Nanobody design against the phosphocarrier protein HPr

The target was the phosphocarrier protein HPr from Bacillota: MEKVTVTVVNAVGLHARPASLLTKLVKGFECDIEVYKNGNDNKRHQPKSILSIMALGAVQGDKLTFEAKGKDEKEAIKAIEDFVRNGCGE

The starting nanobody, numbered sequentially rather than by an antibody scheme, was: EVQLVESGGGLVQPGGSLTLSCAASGSTFSSLVLAWYRQAPGKKRELVAGIENPGYIYYADSVKGRFTISRDNAKNSVYLQMNSLRAEDTAVYYCAVLDILTGDELHWGQGTLVTVSS

In silico complex, binder last:
């Protein structure tokens, strides 16, 4: 299992466009991925679903923790870290 | 451009049921992510339920087991069945869609008011 915590830098947060782009990135990996916000690890979301990411309600400054479990878990976590840190394609 | 018309809101007693409907026009309905949001007075608009094509369904924890989302592609409609209503469900409910061509903006209906009050 690989894990990373990154801060949302997008001024409007993870609204529909960055959520869509993040989902597209995550769907490229085979591992199981979950995300939770600000340490709330009992409220987990599925970043392979755009609805789940939008439901996360992440705003600028929120800390997101991604956990990946599977054979490509290290690649997934590195890609997610880089993508979110750079504003989710925005 | 998609146009969305919600209906089915009203006044209901706690424990009661309502069915909200949303009719979509203008765009290919089967390509859309469909969702219901609600906004209570003084609160932010929150995602209540959604349905992706194909097949992923989301419910907020506060409504799981009480609300059911469904879609009818032949009628270009999405529905929200609301059972066991509580006072905290009082809000304006909005139908929303995400156009898969752009994937970057929700289209909103005008909203329908649901009031749960004894």
């Amino acid at each position: 299992m690989e894990k990373v915590t990154v801060t949302v830098v997008n001024a409007v947060g993870l609204h529909a466009r960055p959520a869509s782009l993040l989902t597209k990135l995550v769907k490229g990996f085979e591992c199981d991925i979950e995300v939770y916000k600000n340490g709330n690890d009992n409220k987990r979301h599925q970043p392979k679903s755009i609805l789940s990411i939008m439901a996360l309600g992440a705003v600028q400054g929120d800390k997101l923790t991604f956990e990946a479990k599977g054979k490509d878990e290290k690649e997934a976590i590195k890609a997610i870290e880089d993508f979110v840190r750079n504003g989710c394609g925005e | 451009e998609v146009q969305l018309v919600e209906s089915g809101g009203g006044l209901v007693q706690p424990g009661g049921s309502l069915t909200l409907s949303c009719a979509a026009s203008g765009s290919t309905f089967s390509s859309l992510v469909l969702a219901w949001y609600r906004q209570a007075p003084g609160k932010k608009r929150e995602l209540v339920a959604g349905i992706e094509n194909p097949g992923y369904i989301y419910y907020a924890d506060s409504v799981k087991g009480r609300f059911t989302i469904s879609r009818d592609n032949a009628k270009n409609s999405v529905y929200l069945q609301m059972n066991s209503l509580r006072a905290e469900d009082t809000a304006v409910y909005y139908c929303a869609v995400l156009d898969i061509l752009t994937g970057d903006e929700l289209h909103w209906g005008q909203g329908t008011l649901v009031t749960v009050s004894s």

Nothing here was measured in an experiment; both the structures and the effects on binding were predicted by computation.

The first design was E52A+Y56R+L98D+L106Y. In the nanobody's CDR2, Glu52 had hydrogen-bonded to HPr Ser49 and the backbone of HPr Ile50 and Leu51, while Tyr56 lay against HPr Ser49 and Leu51. In CDR3, Leu98 had rested on HPr Ala16 and Ile50, and Leu106 had grazed that alanine. The design ranked far lower than the starting baseline and gave no reliable pose. Lost hydrogen bonds and a charge facing nonpolar side chains were plausible causes.

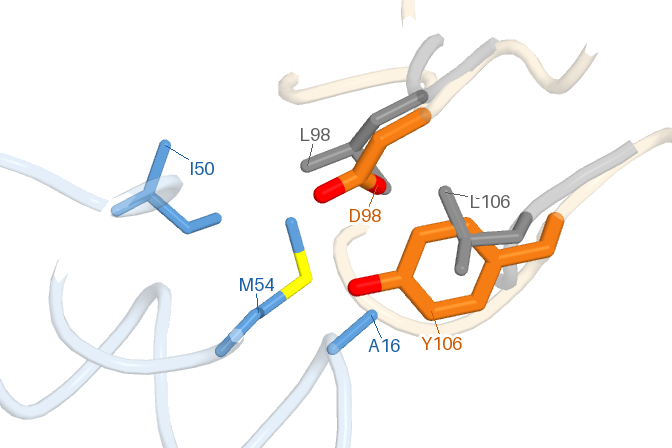
L98D and L106Y overlaid on the baseline pose, with old side chains gray, new ones orange, and HPr Ala16, Ile50 and Met54 blue. Dashes in these pictures mark polar contacts in a single prediction; the description keeps to bonds found in a majority of the models.

G50M+E52Y+D104W changed Glu52 again, along with Gly50, which skimmed HPr Leu51, and Asp104, which formed a salt bridge with HPr Arg17. It was predicted to impair binding severely. No dependable complex emerged, perhaps because the larger side chains lacked room.

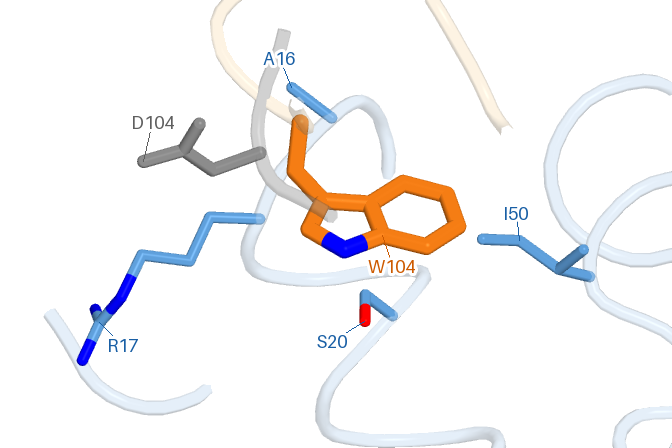
D104W beside HPr Ala16, Arg17, Ser20 and Ile50.

Next, Y56G+G103N+D104S+L106Y revisited Tyr56, Asp104 and Leu106 and included Gly103, which lightly touched HPr Arg17 and Ser20. It came out behind in the prediction. Its placement was uncertain, though losing both the aromatic ring and the salt bridge may have mattered.

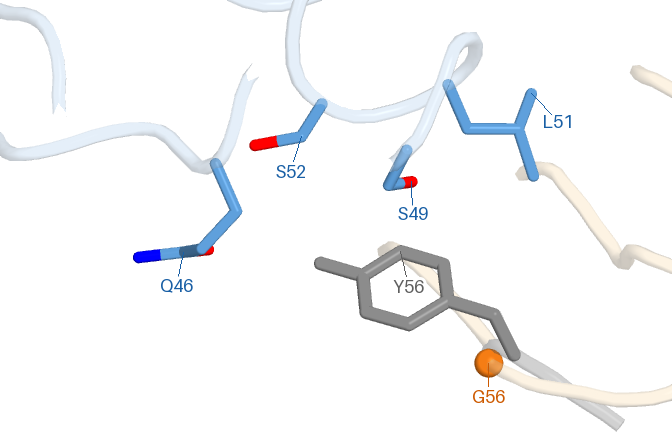
Y56G near HPr Ser49, Leu51 and Ser52.

In V33W+Y56F+D104I, the newly varied position was Val33 of CDR1, which sat against HPr Leu51. The design underperformed badly in silico and could not be placed with confidence. Tryptophan may have overfilled a space suited to valine.

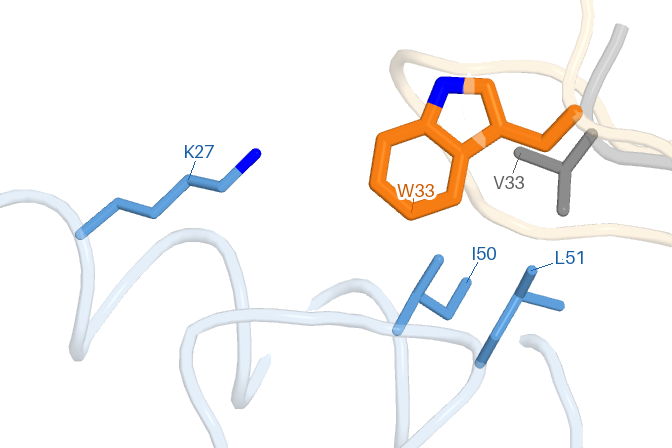
V33W with HPr Lys27, Ile50 and Leu51.

I51W+E52K+L98Y+D104Q replaced the nanobody's Ile51, in marginal contact with HPr Leu51, together with Glu52, Leu98 and Asp104. It ranked far below the baseline, without a trustworthy pose. One likely cost was that lysine cannot accept hydrogen bonds as glutamate does.

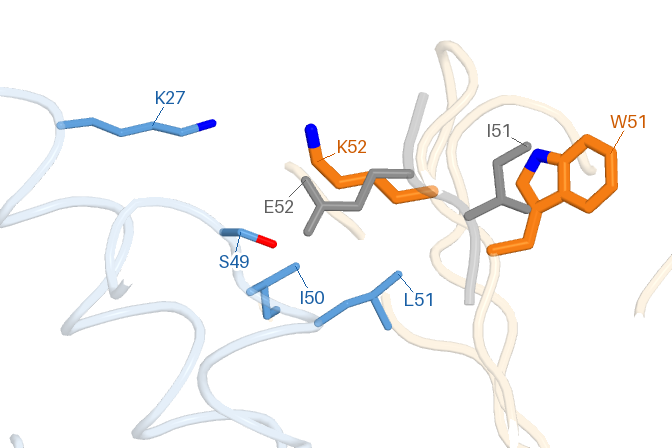
E52K and I51W near HPr Ser49, Ile50 and Leu51.

P54E+Y56E+Y58F+G103P involved Tyr56 and Gly103, plus Pro54, which had no stable contact, and Tyr58, which leaned on HPr Leu51 and Ala55. It was predicted to boost binding greatly and became the baseline. Glu54 formed a salt bridge with HPr Lys27, Phe58 covered HPr Leu51, Ser52 and Ala55, and Glu56 only brushed HPr Ser49. Pro103 settled against HPr Arg17 and Ser20, with a main-chain hydrogen bond to the arginine. Elsewhere, Val33 gained HPr Ile50 and framework Leu47 gained HPr Leu51. Phenylalanine probably suited the largely nonpolar helical surface, and proline may have stiffened CDR3, but no replacement could be credited alone.

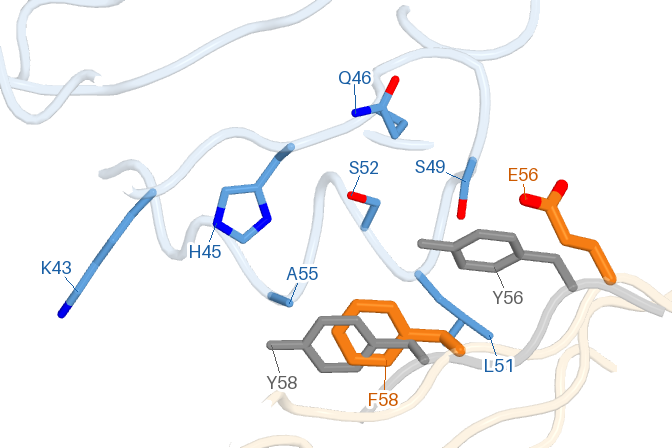
Y58F and Y56E with HPr Ser49, Leu51, Ser52 and Ala55.

On that background came G50N+F58M+L98M+D104I. Gly50 had bordered HPr Leu51, where Phe58 also sat; Leu98 had rested on HPr Ala16, and Asp104 had by now only grazed HPr Ala16 and Arg17. The design came out far behind in the prediction, with no convincing pose. Flexible methionine may have been a poor substitute for the flat ring.

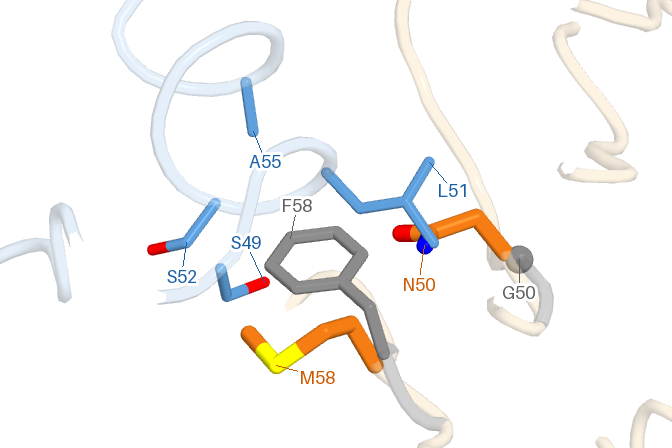
F58M and G50N overlaid on the baseline pose, near HPr Leu51, Ser52 and Ala55.

L34V+E52D+I57P shortened Leu34, at the edge of HPr Leu51, and Glu52, still hydrogen-bonded to HPr Ser49, Ile50 and Leu51; Ile57 had no regular partner. The design ranked higher and was carried forward as the baseline. Val34 and Asp52 barely reached HPr Leu51, and Pro57 made no stable contact. Leu47 traded HPr Leu51 for HPr Met54, which Leu106 now also pressed against. The main-chain bond to HPr Arg17 passed from Pro103 to Asp104, and the salt bridge to HPr Lys27 disappeared. A small reseating toward the methionine may have outweighed the lost polar contacts, though the replacement responsible was unclear.

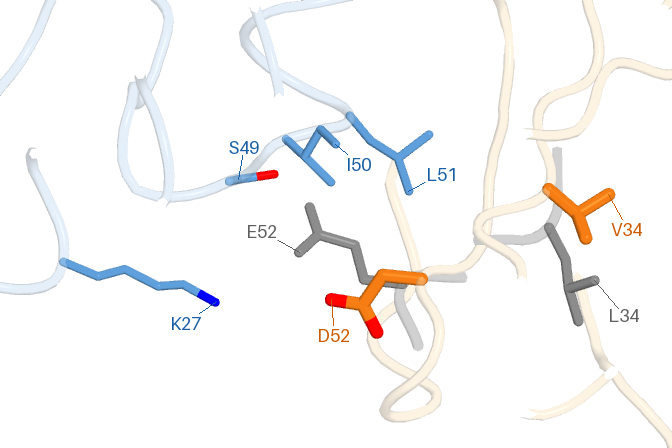
E52D and L34V beside HPr Ser49, Ile50 and Leu51.

A35S+I100V+P103L+L106N altered Pro103 and Leu106, seated on HPr Arg17 and Met54 respectively, and two peripheral residues: Ala35, near HPr Leu51 and Met54, and Ile100, near HPr Ser20 and Ile50. It was predicted to diminish binding sharply. Leu103 reached HPr Arg17 and Leu21, and Leu98 and Glu105 gained contacts, but Val100 and Asn106 disengaged and the main-chain bond of Asp104 was lost. Polar replacements around HPr Met54 probably contributed.

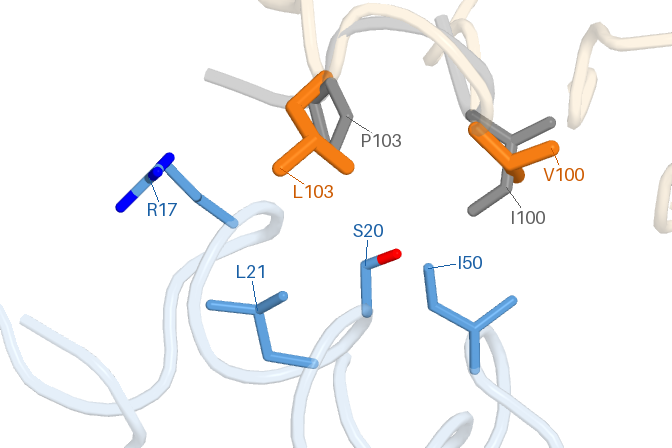
P103L and I100V with HPr Arg17, Ser20, Leu21 and Ile50.

G50Y+F58Y+L98W enlarged Gly50 and Phe58, both by HPr Leu51, and Leu98, on HPr Ala16. This design ranked much lower. No reliable pose was found, so crowding was only a guess.

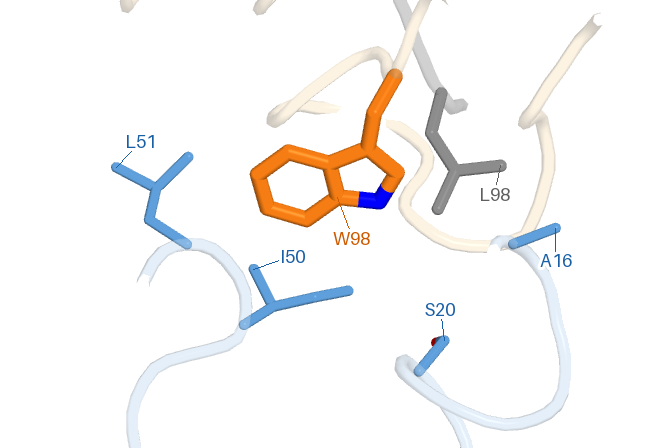
L98W among HPr Ala16, Ser20, Ile50 and Leu51.

V34L+D52E+F58Y+P103A restored three starting residues around HPr Leu51 and replaced the proline lying on HPr Arg17 and Ser20. It underperformed heavily in silico. Glu52 recovered hydrogen bonds and Tyr58 kept the ring's partners, but Ala103 made only faint contact, Leu47 left HPr Met54, and Asp104 lost its main-chain bond. The recovered bonds apparently could not offset those losses.

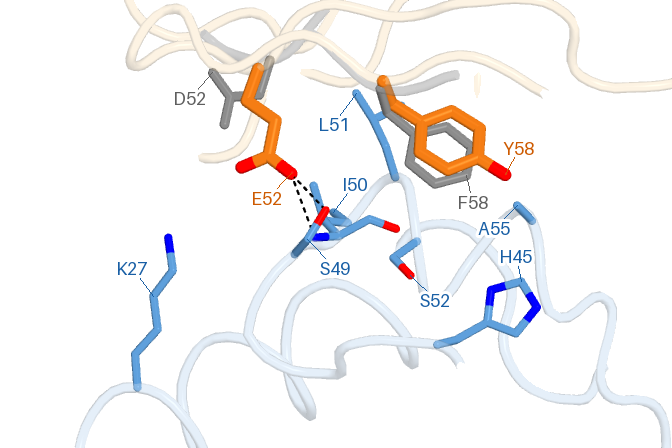
F58Y and D52E near HPr Ser49, Ile50, Leu51 and Ala55.

L98F+L101Y+P103G changed the same proline, Leu98 on HPr Ala16, and Leu101, which had no lasting contact. The prediction put it far behind. Phe98 spread across HPr Ala16, Arg17, Ser20 and Ile50, Tyr101 stayed free, and Gly103 scarcely met HPr Arg17. Asp104 exchanged its main-chain bond to that arginine for a salt bridge. A looser loop may have cost more than the added contacts supplied.

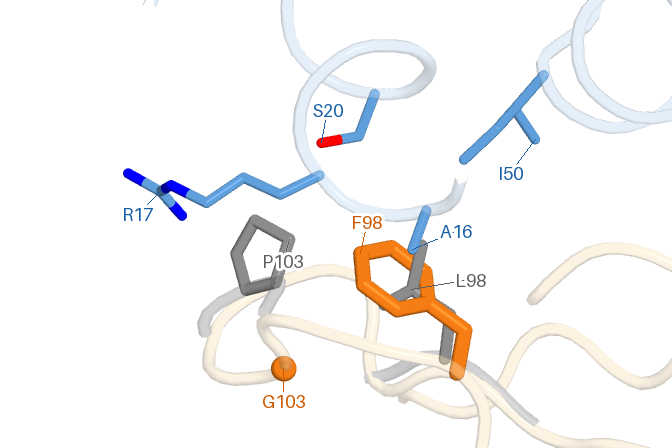
L98F and P103G with HPr Ala16, Arg17, Ser20 and Ile50.

In D52Y+E56Y+F58E, two acids that skimmed HPr Leu51 became aromatic, while the ring covering HPr Leu51, Ser52 and Ala55 became acidic. This was predicted to impair binding greatly, and the pose was unresolved. A carboxylate was probably ill suited to that nonpolar patch.

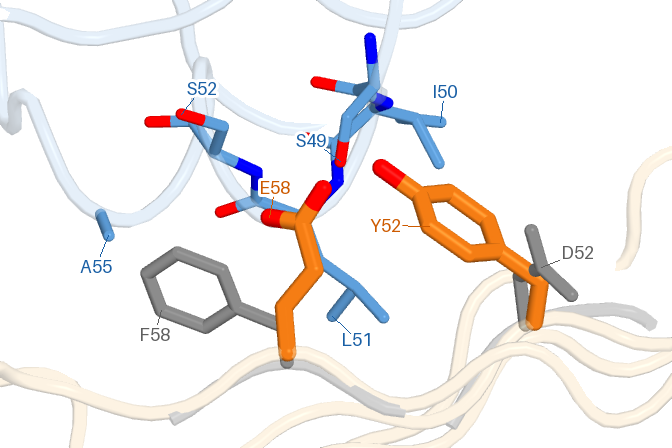
F58E and D52Y overlaid on the baseline pose, by HPr Leu51, Ser52 and Ala55.

V33A+E56Y+F58Y+I100R again changed Glu56 and Phe58, along with Val33, against HPr Ile50 and Leu51, and Ile100, just touching HPr Ser20 and Ile50. It ranked far lower and yielded no dependable complex. Trimming the valine may have left a hydrophobic gap.

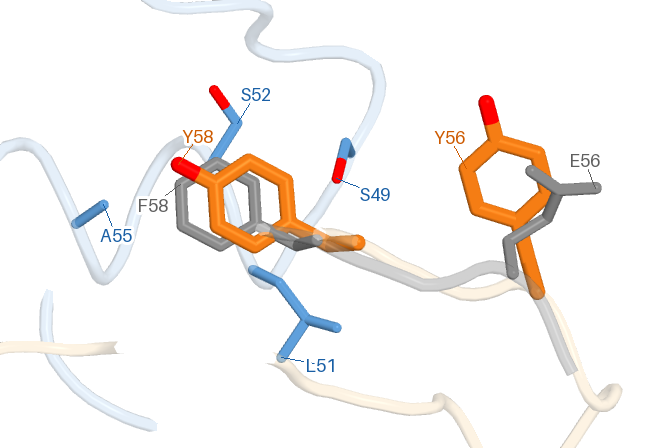
F58Y and E56Y beside HPr Ser49, Leu51, Ser52 and Ala55.

G50A+D52S+E54Y+D104S replaced Gly50 and Asp52, both grazing HPr Leu51, Glu54, grazing HPr Lys27, and Asp104, bonded to the HPr Arg17 backbone. It underperformed by a wide margin in silico. The nanobody adopted a different pose, with Ala50 against HPr Met54, Ser52 just reaching it, and Tyr54 and Ser104 disengaged. That shift obscured the individual effects.

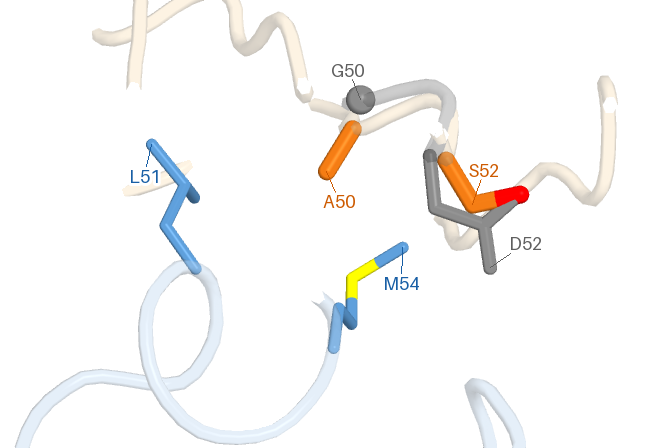
G50A and D52S near HPr Leu51 and Met54, with the baseline nanobody laid onto the new pose.

I100E+E105L+L106D redistributed charge in CDR3, where Ile100 had brushed HPr Ser20 and Ile50, Glu105 had brushed HPr Ala16, and Leu106 had lain on HPr Met54. The design came out far behind in the prediction. Leu105 took over the methionine from position 106, Glu100 barely reached HPr Lys24, and Leu98 gained HPr Ile50. Asp104 lost its main-chain bond, suggesting an unfavorable shift of the loop.

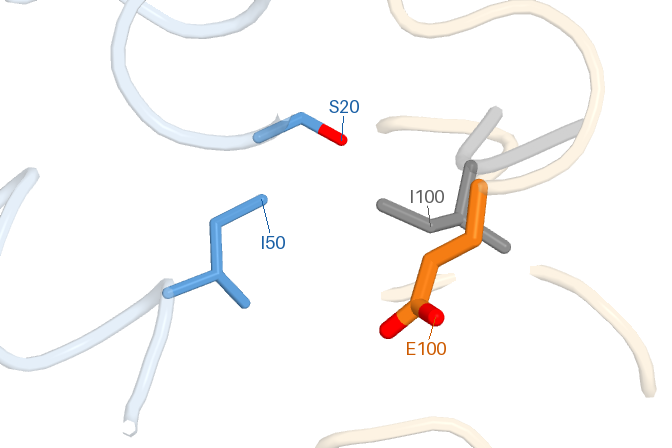
I100E with HPr Ser20 and Ile50.

E54D+P57I+F58Y+P103A changed Glu54, close to HPr Lys27, the noncontacting Pro57, and the rings of Phe58 and Pro103, seated around HPr Leu51 and Arg17 respectively. It was predicted to diminish binding. The first three positions kept their contact patterns, but Ala103 only skimmed HPr Arg17 and the Asp104 main-chain bond went, again suggesting a role for Pro103.

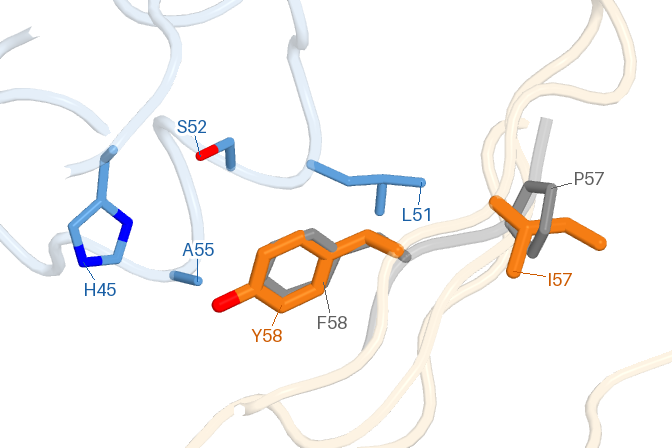
F58Y and P57I near HPr His45, Leu51, Ser52 and Ala55.

I51L+F58I+L98D replaced the nanobody's Ile51, on the fringe of HPr Leu51, Phe58, firmly against it, and Leu98, on HPr Ala16. It ranked far lower, with no credible pose. Removing the ring and bringing a charge to a nonpolar contact were both likely costs.

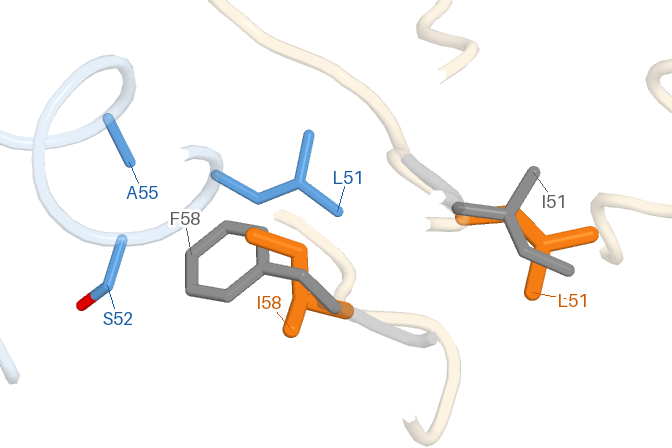
F58I and I51L with HPr Leu51, Ser52 and Ala55.

The best design overall combined P54E+Y56E+Y58F+G103P with L34V+E52D+I57P. It ranked far higher than the start and had a confidently predicted interface. Its sequence was: EVQLVESGGGLVQPGGSLTLSCAASGSTFSSLVVAWYRQAPGKKRELVAGIDNEGEPFYADSVKGRFTISRDNAKNSVYLQMNSLRAEDTAVYYCAVLDILTPDELHWGQGTLVTVSS

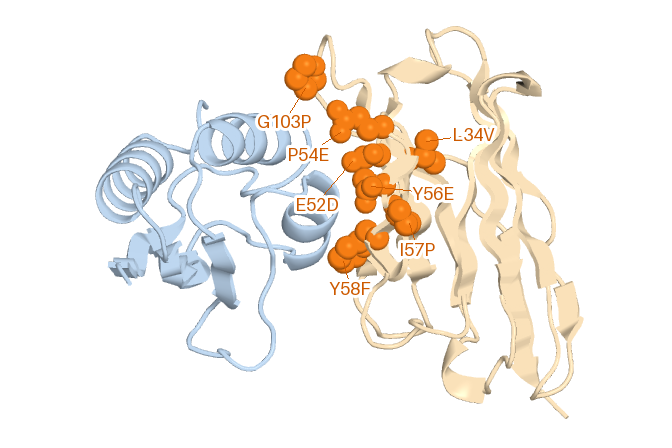
The final complex, with HPr pale blue, the nanobody pale orange, and side chains that differ from the start as orange spheres.

The predictions favored a binder that covered HPr Ile50, Leu51, Met54 and Ala55 with nonpolar side chains: a compact valine at nanobody position 33, leucines at 47 and 106, and phenylalanine at 58. Against HPr Ala16, Arg17 and Ser20, they favored a CDR3 with aliphatic Leu98, rigid Pro103, and a main-chain hydrogen bond from Asp104 to the arginine. Salt bridges and the hydrogen bonds of Glu52 appeared dispensable.

Because replacements always came in groups, preferences at single positions remained inferences. With that caution, the predictions argued against enlarging the nanobody's Gly50, resizing Val33, exchanging Phe58 or Pro103, putting a charge or an aromatic ring at 98, or making 106 polar.